# Mutating a minibinder against TATA-box-binding protein

The target was TATA-box-binding protein.

Target sequence: MSTNKNSLTYIIQNIVVKLELNRDLNLNKIGNCLSNCNYNPNRFPGLFLRIRAPKSVLIMFRSGKIILTGIKIFNDIDSVLEYLIIQLNHDDLLNGTLFKQDFKIKVVNIVITADLNNKIDLDLASLILENAIFEPEVFPGLIYKHYDPVKSTFLIFSTGRLVFTGIDRKEVIEPCLISIGRLLKDRGLFKG

Starting minibinder: MSKKLENKLVVIKKIAMNAFPEVKDALKKAIKKKNIKALKRFLSLFEGVYDIFEDEFDKGDDDD

Folding the sequences together gives this model.
């Protein structure tokens, strides 16, 4: 990966999006009118609305903030939003017609997996990487915050597989992966 | 465990279920064993998400 730009591979596993209406939501009314949702405020303050296509979940809070999670493709944001608008307009659940422009939309996190195809010495990494967290009896991966080119968090496994999160733009994924790969190589942390 | 931590874990399960088998299996194990330290480590991976939704997770529990 670090020296072969044509072999860099990763998978976007989840895109987390904030959808926000500037109004309170009546979660009891929504929960009573929609059959594909679950709302039990004694256990959790938000309402879950499950979507089959694209497979995803909306977590809706009374404040009008909504978490969209479970999609892997950025273009699916519009599809989910369109579905939500149709559902909420059908029974006039918010006292007035909703349009797409009523929502503020922000990608807040992307979860990526990648494989560096080389085993990593996590014990050595925990000794030489500043602020690395590795306690294998608690959690089998090494947690490392990296700031080049942008702040991100890596969960690194000894197999060379990693989970990478904390970014909100697709275009920084590859630069971040190149940067962590170079760091690991330069510090002699690959076992192969 | 605190209600705020429980609420954060409800969200993290939805986010993490799409990750590597290593993350998914480790999260399931931590939940089954009620391993608070491991659960807080999972939550730290998603710090930015929780900052944006901070008020939504607060139900008046102050275990911290």
């Amino acid at each position: 990966m670090s020296t072969n730009k044509n072999s860099l591979t990763y998978i976007i596993q989840n895109i987390v999006v904030k959808l926000e209406l500037n109004r309170d939501l009546n979660l009891n009314k929504i929960g009573n009118c929609l059959s594909n949702c679950n709302y039990n405020p004694n256990r959790f303050p938000g309402l879950f609305l499950r979507i089959r296509a694209p497979k995803s979940v909306l977590i809706m809070f009374r404040s009008g903030k909504i978490i969209l999670t479970g999609i892997k493709i950025f273009n699916d944001i519009d599809s989910v939003l369109e579905y939500l608008i149709i559902q909420l307009n059908h029974d006039d659940l918010l006292n007035g017609t909703l349009f797409k422009q009523d929502f503020k939309i922000k990608v807040v996190n992307i979860v990526i997996t990648a494989d560096l195809n080389n085993k990593i010495d996590l014990d050595l990494a925990s000794l030489i990487l500043e602020n690395a967290i590795f306690e294998p009896e608690v959690f089998p991966g090494l947690i490392y915050k990296h700031y080049d080119p942008v702040k991100s968090t890596f969960l690194i496994f000894s197999t060379g597989r990693l989970v990478f999160t904390g970014i909100d733009r697709k275009e920084v994924i590859e630069p971040c992966l190149i940067s962590i790969g170079r760091l690991l190589k330069d510090r002699g942390l690959f076992k192969g | 465990m605190s209600k705020k931590l429980e609420n954060k874990l409800v969200v993290i399960k939805k986010i993490a279920m799409n990750a590597f088998p290593e993350v998914k299996d480790a999260l399931k194990k931590a939940i089954k064993k009620k391993n608070i330290k491991a659960l807080k480590r999972f939550l730290s991976l998603f710090e930015g998400v929780y900052d944006i939704f901070e008020d939504e997770f607060d139900k008046g529990d102050d275990d911290d």

All structures and outcomes below came from model predictions rather than laboratory measurements.

## Round 1

p.Phe53Met, in the binder's third helix, was predicted to impair binding. Phe53 had rested against the target's Lys18, Lys65 and Ile67, and with methionine the model could not place the binder reliably. A flexible chain may have been a poor substitute for the broad, rigid ring.

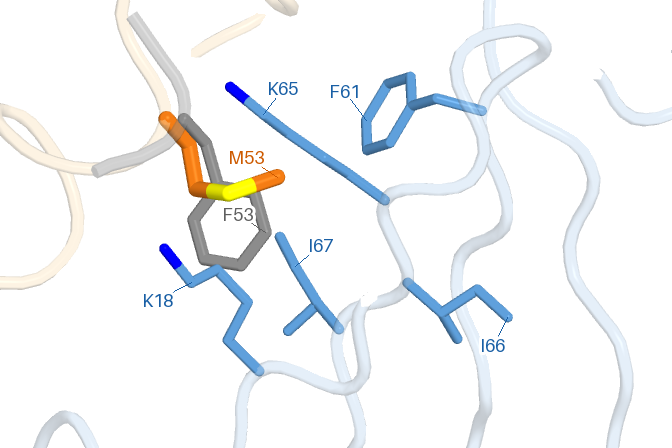
p.Phe53Met near target Lys18, Lys65 and Ile67, with the old side chain gray, the new one orange and target residues blue. Here and below, any dashes link polar atoms that lie close in one sampled model; the discussion ignores those that don't recur across predictions.

## Round 2

The first-helix mutation p.Val10Asn ranked worse. Valine had touched the target's Phe44 and Phe48, whereas the variant had no dependable docked position. Asparagine's short amide, rarely comfortable in helices, perhaps suited this aromatic patch poorly.

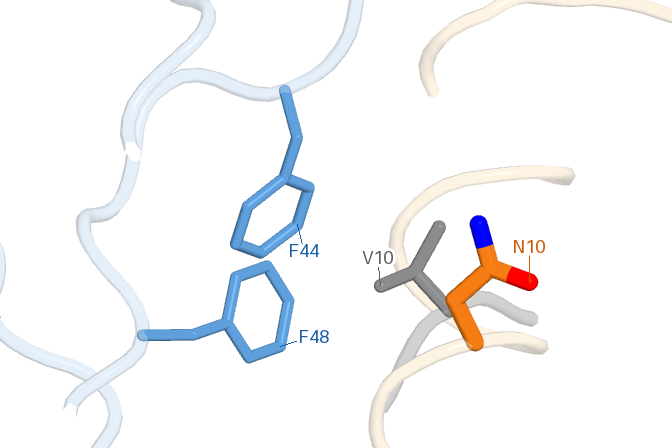
p.Val10Asn, overlaid on the earlier pose, beside target Phe44 and Phe48.

## Round 3

p.Phe20Ala, in the loop after the first helix, was favored by the calculation and became the working design. The ring had leaned on the target's Val163, which alanine only grazed, but binder Phe53 gained contact with target Phe61 and Ile66. Removing bulk may have let the binder settle more closely elsewhere.

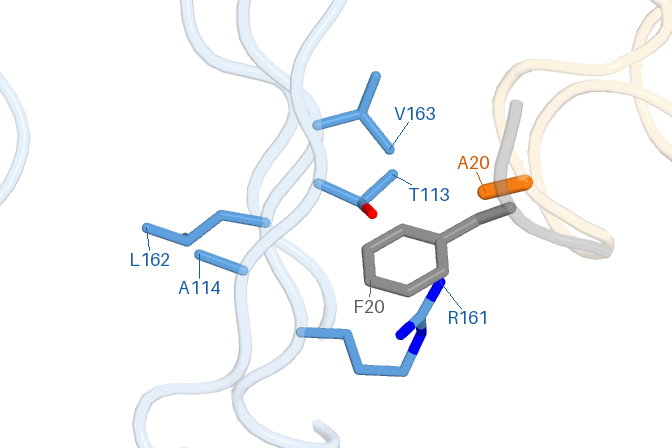
p.Phe20Ala near target Thr113, Arg161 and Val163.

## Round 4

In the second helix, p.Glu22Met left predicted binding about the same and was not kept. Glutamate had lain against the target's Phe157 and formed a salt bridge with Arg161. Methionine touched both, so nonpolar contact possibly compensated for the lost charge pair.

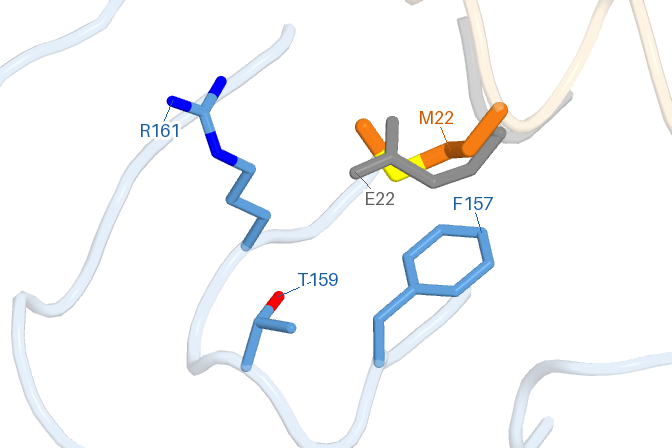
p.Glu22Met beside target Phe157 and Arg161.

## Round 5

p.Ile52Glu, in the third helix, was predicted to improve binding and was carried forward. Isoleucine had contacted the target's Lys18 and Val108. Glutamate still reached Val108 while forming salt bridges with Lys18 and Lys106, suggesting that an acid better matched this positively charged spot.

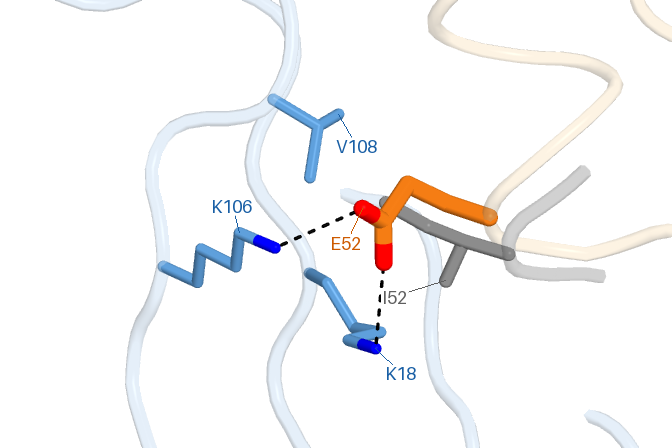
p.Ile52Glu among target Lys18, Lys106 and Val108.

## Round 6

With p.Ala38Leu/p.Phe53Val/p.Glu56Asp, all in the third helix, the binder was less likely to bind, by the model. Leu38 reached the target's Val138 and Phe139, where alanine had only brushed Val138. Asp56 retained glutamate's hydrogen bond to target Ser63 and added a salt bridge with Lys65. Val53, however, lost target Lys18 and Ile66. Losing the ring was a plausible cause, though this combination could not establish it.

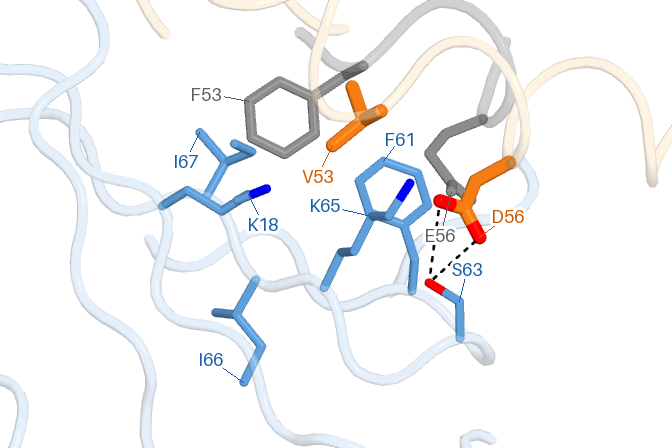
p.Phe53Val/p.Glu56Asp near target Lys18, Phe61, Ser63 and Lys65.

## Round 7

p.Val10Ala/p.Glu47Leu/p.Phe53Thr ranked far worse, yielding no trustworthy complex. It shortened the binder side chain facing target Phe44 and Phe48, removed the third-helix acid paired with target Lys145, and replaced the Phe53 ring with a small polar group. Any of these could have contributed.

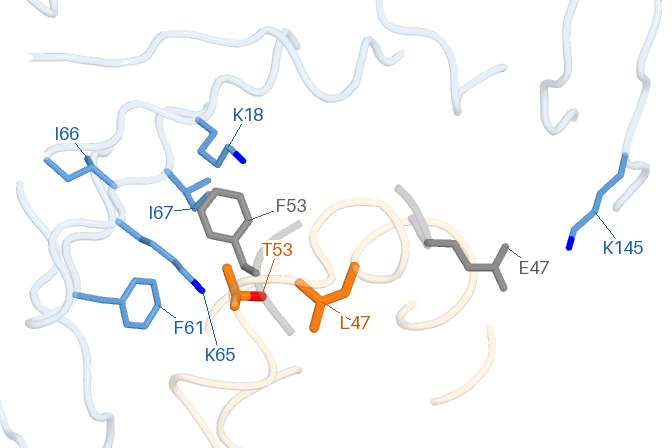
p.Glu47Leu/p.Phe53Thr with target Lys145, Lys18, Phe61 and Ile67.

## Round 8

The calculation was largely indifferent to p.Val10Glu, which was set aside. Glutamate kept contact with the target's Phe44 but not Phe48. This first-helix position evidently tolerated a polar residue, and glutamate's longer carbon stem and greater helix preference might explain why it fared better than asparagine.

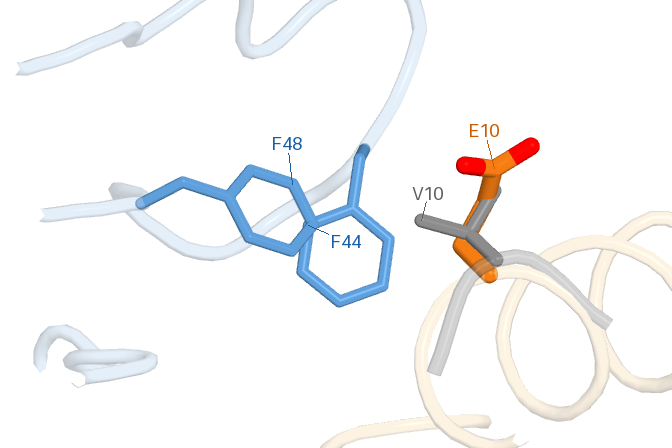
p.Val10Glu beside target Phe44 and Phe48.

## Round 9

p.Lys14Glu/p.Gly48Asn/p.Glu56Asp was expected to help binding, and all three mutations entered the working design. In the first helix, Glu14 preserved lysine's contact with target Phe48 and added a salt bridge to Arg50, which had faced a like charge in the starting design. In the third, Asn48 hydrogen-bonded to target Asn109 and the backbones of Val108 and Gly166, where glycine had made no lasting contact. Asp56 again paired with target Lys65. No single mutation could be credited, and Asp56 had also appeared in round 6's disfavored combination.

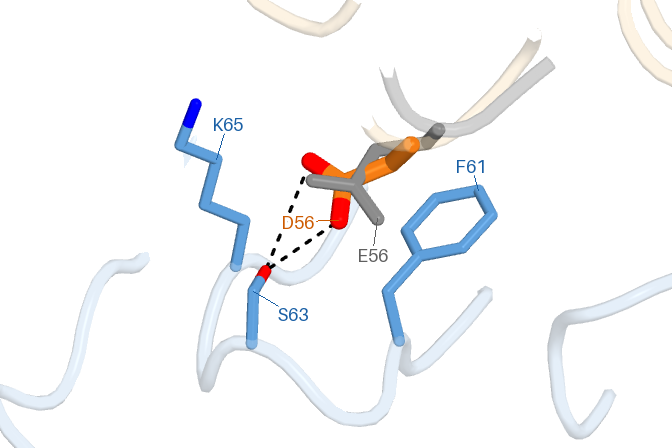
p.Glu56Asp near target Phe61, Ser63 and Lys65.

## Round 10

p.Lys59Glu, in the binder's tail, ranked about level and was dropped. Lysine had only skimmed the target's Pro45, and glutamate found no steady partner, so the charge reversal probably had little to act on.

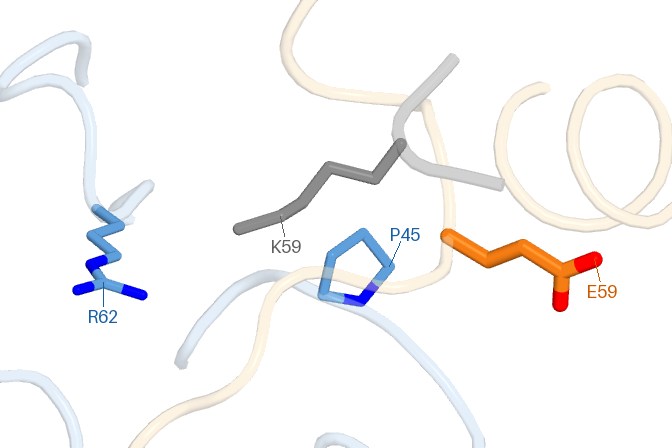
p.Lys59Glu near target Pro45 and Arg62.

## Round 11

Predicted binding hardly moved with p.Gly60Tyr, also in the tail, and glycine stayed. Neither residue engaged the target consistently, which presumably left the added ring with nothing to contribute.

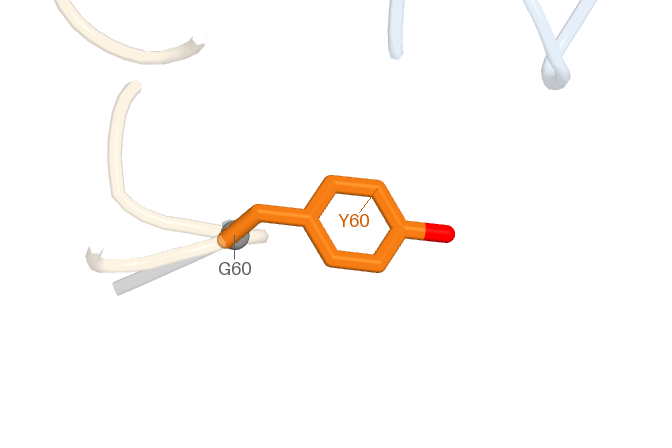
p.Gly60Tyr, with no target residue close enough to draw.

## Round 12

p.Lys3Glu/p.Glu22Asp/p.Phe57Glu was expected to hurt binding. In the first helix, Glu3 lost lysine's hydrogen bond to the backbone of target Arg43. In the third, Glu57 gave up the ring's contact with target Phe61. Asp22 preserved the interactions with target Phe157 and Arg161, making the other two mutations likelier, though unproven, causes.

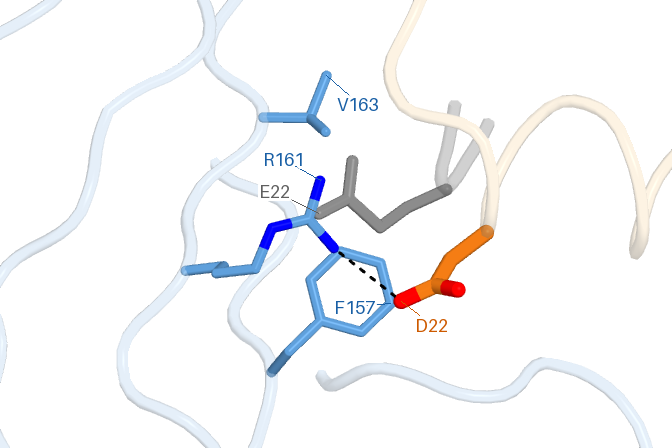
p.Glu22Asp near target Phe157, Arg161 and Val163.

## Round 13

p.Lys59His made little difference to the ranking and was not adopted. Histidine only grazed the target's Pro45, as lysine had, along with Arg62. Binder Ile15 lost its backbone hydrogen bond to target Asn14, without apparent cost.

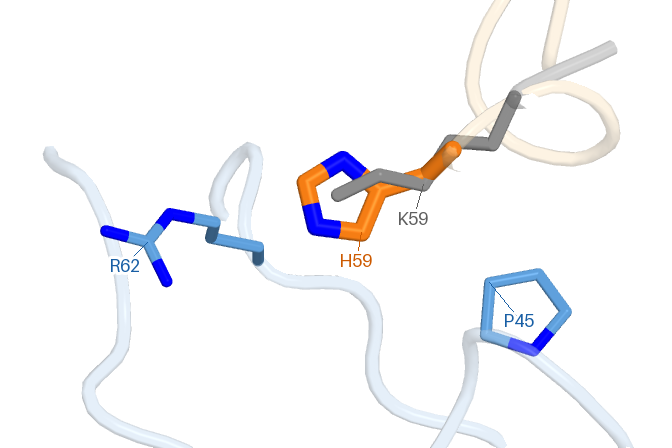
p.Lys59His near target Pro45 and Arg62.

## Round 14

The calculation strongly disfavored p.Asn18Gln/p.Glu22Tyr/p.Leu45Arg. In the first loop, Gln18 stayed against target Asn14 and also reached Gly70. Tyr22 traded the salt bridge with target Arg161 for packing. In the third helix, Arg45 pressed against target Thr153, Leu155 and Val163, where leucine had made only light contacts. Binder Lys37 also lost its hold on target Glu135 and Val138. Putting a charge on a largely nonpolar surface may have been disruptive, but it was not tested alone.

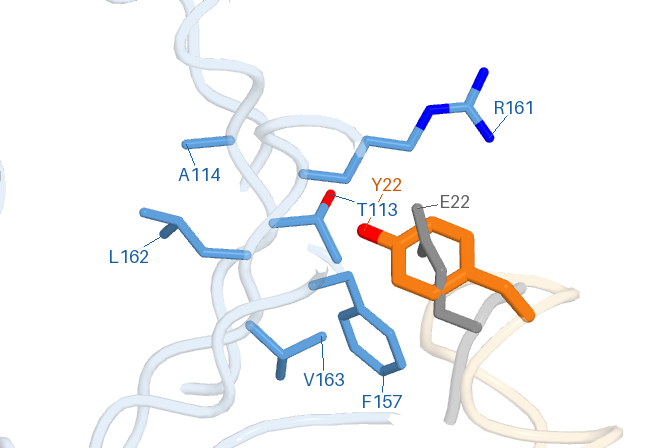
p.Glu22Tyr beside target Phe157, Arg161 and Val163.

## Round 15

p.Glu22Arg/p.Lys37Arg/p.Ala38Val ranked worse. In the third helix, Arg37 kept the salt bridge to target Glu135, and both it and Val38 still touched Val138. Arg22 remained against target Phe157 but could not pair with Arg161. Since uncharged methionine had been tolerated there, repulsion seemed a better guess than the missing bridge alone.

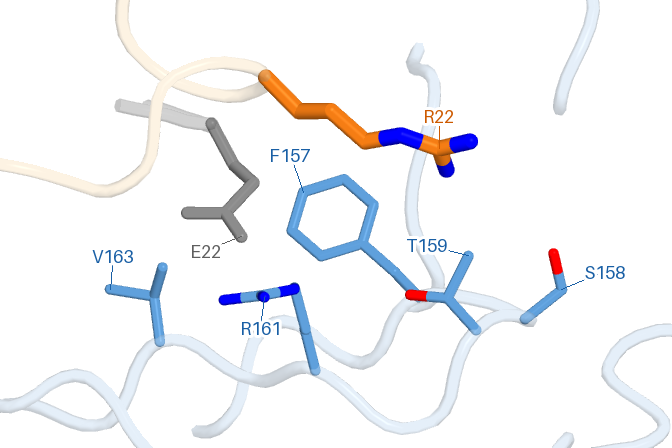
p.Glu22Arg near target Phe157 and Arg161.

## Round 16

The second-helix mutation p.Val23Ile was predicted to be roughly neutral, so valine remained. Isoleucine added target Leu155 to the existing Val163 contact, while binder Asn48 lost its packing against target Asn109. The changes may have offset each other.

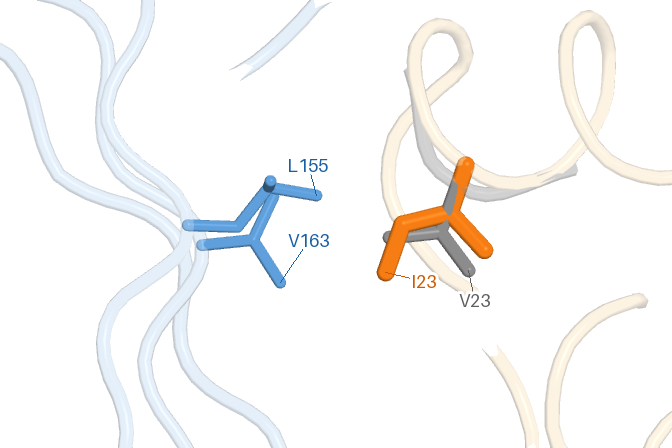
p.Val23Ile beside target Leu155 and Val163.

## Round 17

p.Ile15Leu, at the end of the first helix, made the binder more likely to bind, by the model, and was kept. Both residues touched the target's Val16 and formed a backbone hydrogen bond with Asn14, so their own contacts did not explain the gain. A small repositioning was possible: binder Glu14 gained a backbone hydrogen bond to target Thr69, Ala26 reached target Phe139, and Val11 exchanged target Ile67 for Ile59.

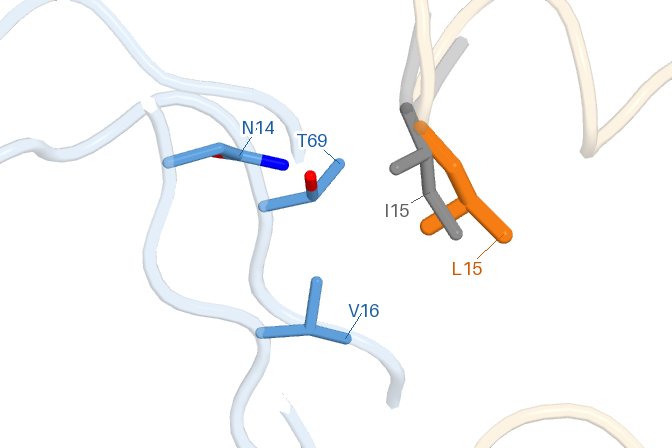
p.Ile15Leu near target Asn14, Val16 and Thr69.

## The final design

The best design carried p.Lys14Glu/p.Ile15Leu/p.Phe20Ala/p.Gly48Asn/p.Ile52Glu/p.Glu56Asp. It ranked far better than the start, with a confidently predicted interface.

Final sequence: MSKKLENKLVVIKELAMNAAPEVKDALKKAIKKKNIKALKRFLSLFENVYDEFEDDFDKGDDDD

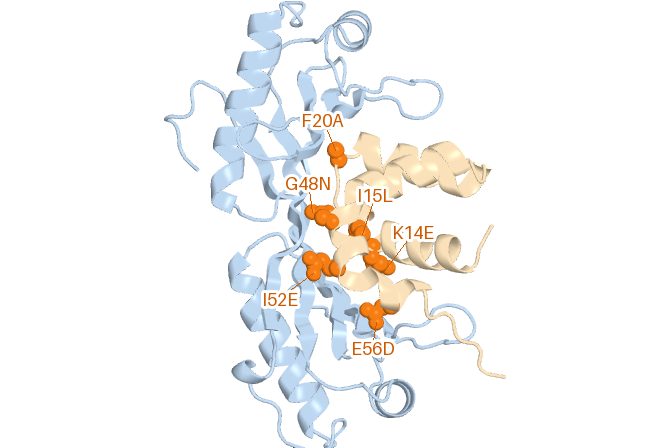
The final complex, with the target pale blue, the binder pale orange and the mutated side chains as orange spheres.

## What the target wanted

The predictions favored a nonpolar core flanked by matched charges. Binder Phe53 lay against target Lys18, Phe61, Lys65, Ile66 and Ile67, and every variant replacing it ranked worse, though only methionine was tested alone. Binder Val10, Val11 and Phe57 gathered around target Phe44, while Val23, Ala26, Phe42 and Leu45 met the surface spanning target Phe139, Leu155 and Val163. On their own, leucine at binder position 15 and a small alanine at 20 each improved predicted binding.

An acid at binder position 52, facing target Lys18 and Lys106, was also favored by itself. Glu14 and Asp56, opposite target Arg50 and Lys65, were favored as a group with Asn48. Binder Lys37 and Arg41 supplied the reverse pairing with target Glu135.

The predictions argued against losing the ring at binder position 53 or placing asparagine at 10. With less certainty, because these came in combinations, they discouraged arginine at 22 or 45 and glutamate at 3 or 57. The mutations tried at tail positions 59 and 60 offered no predicted benefit.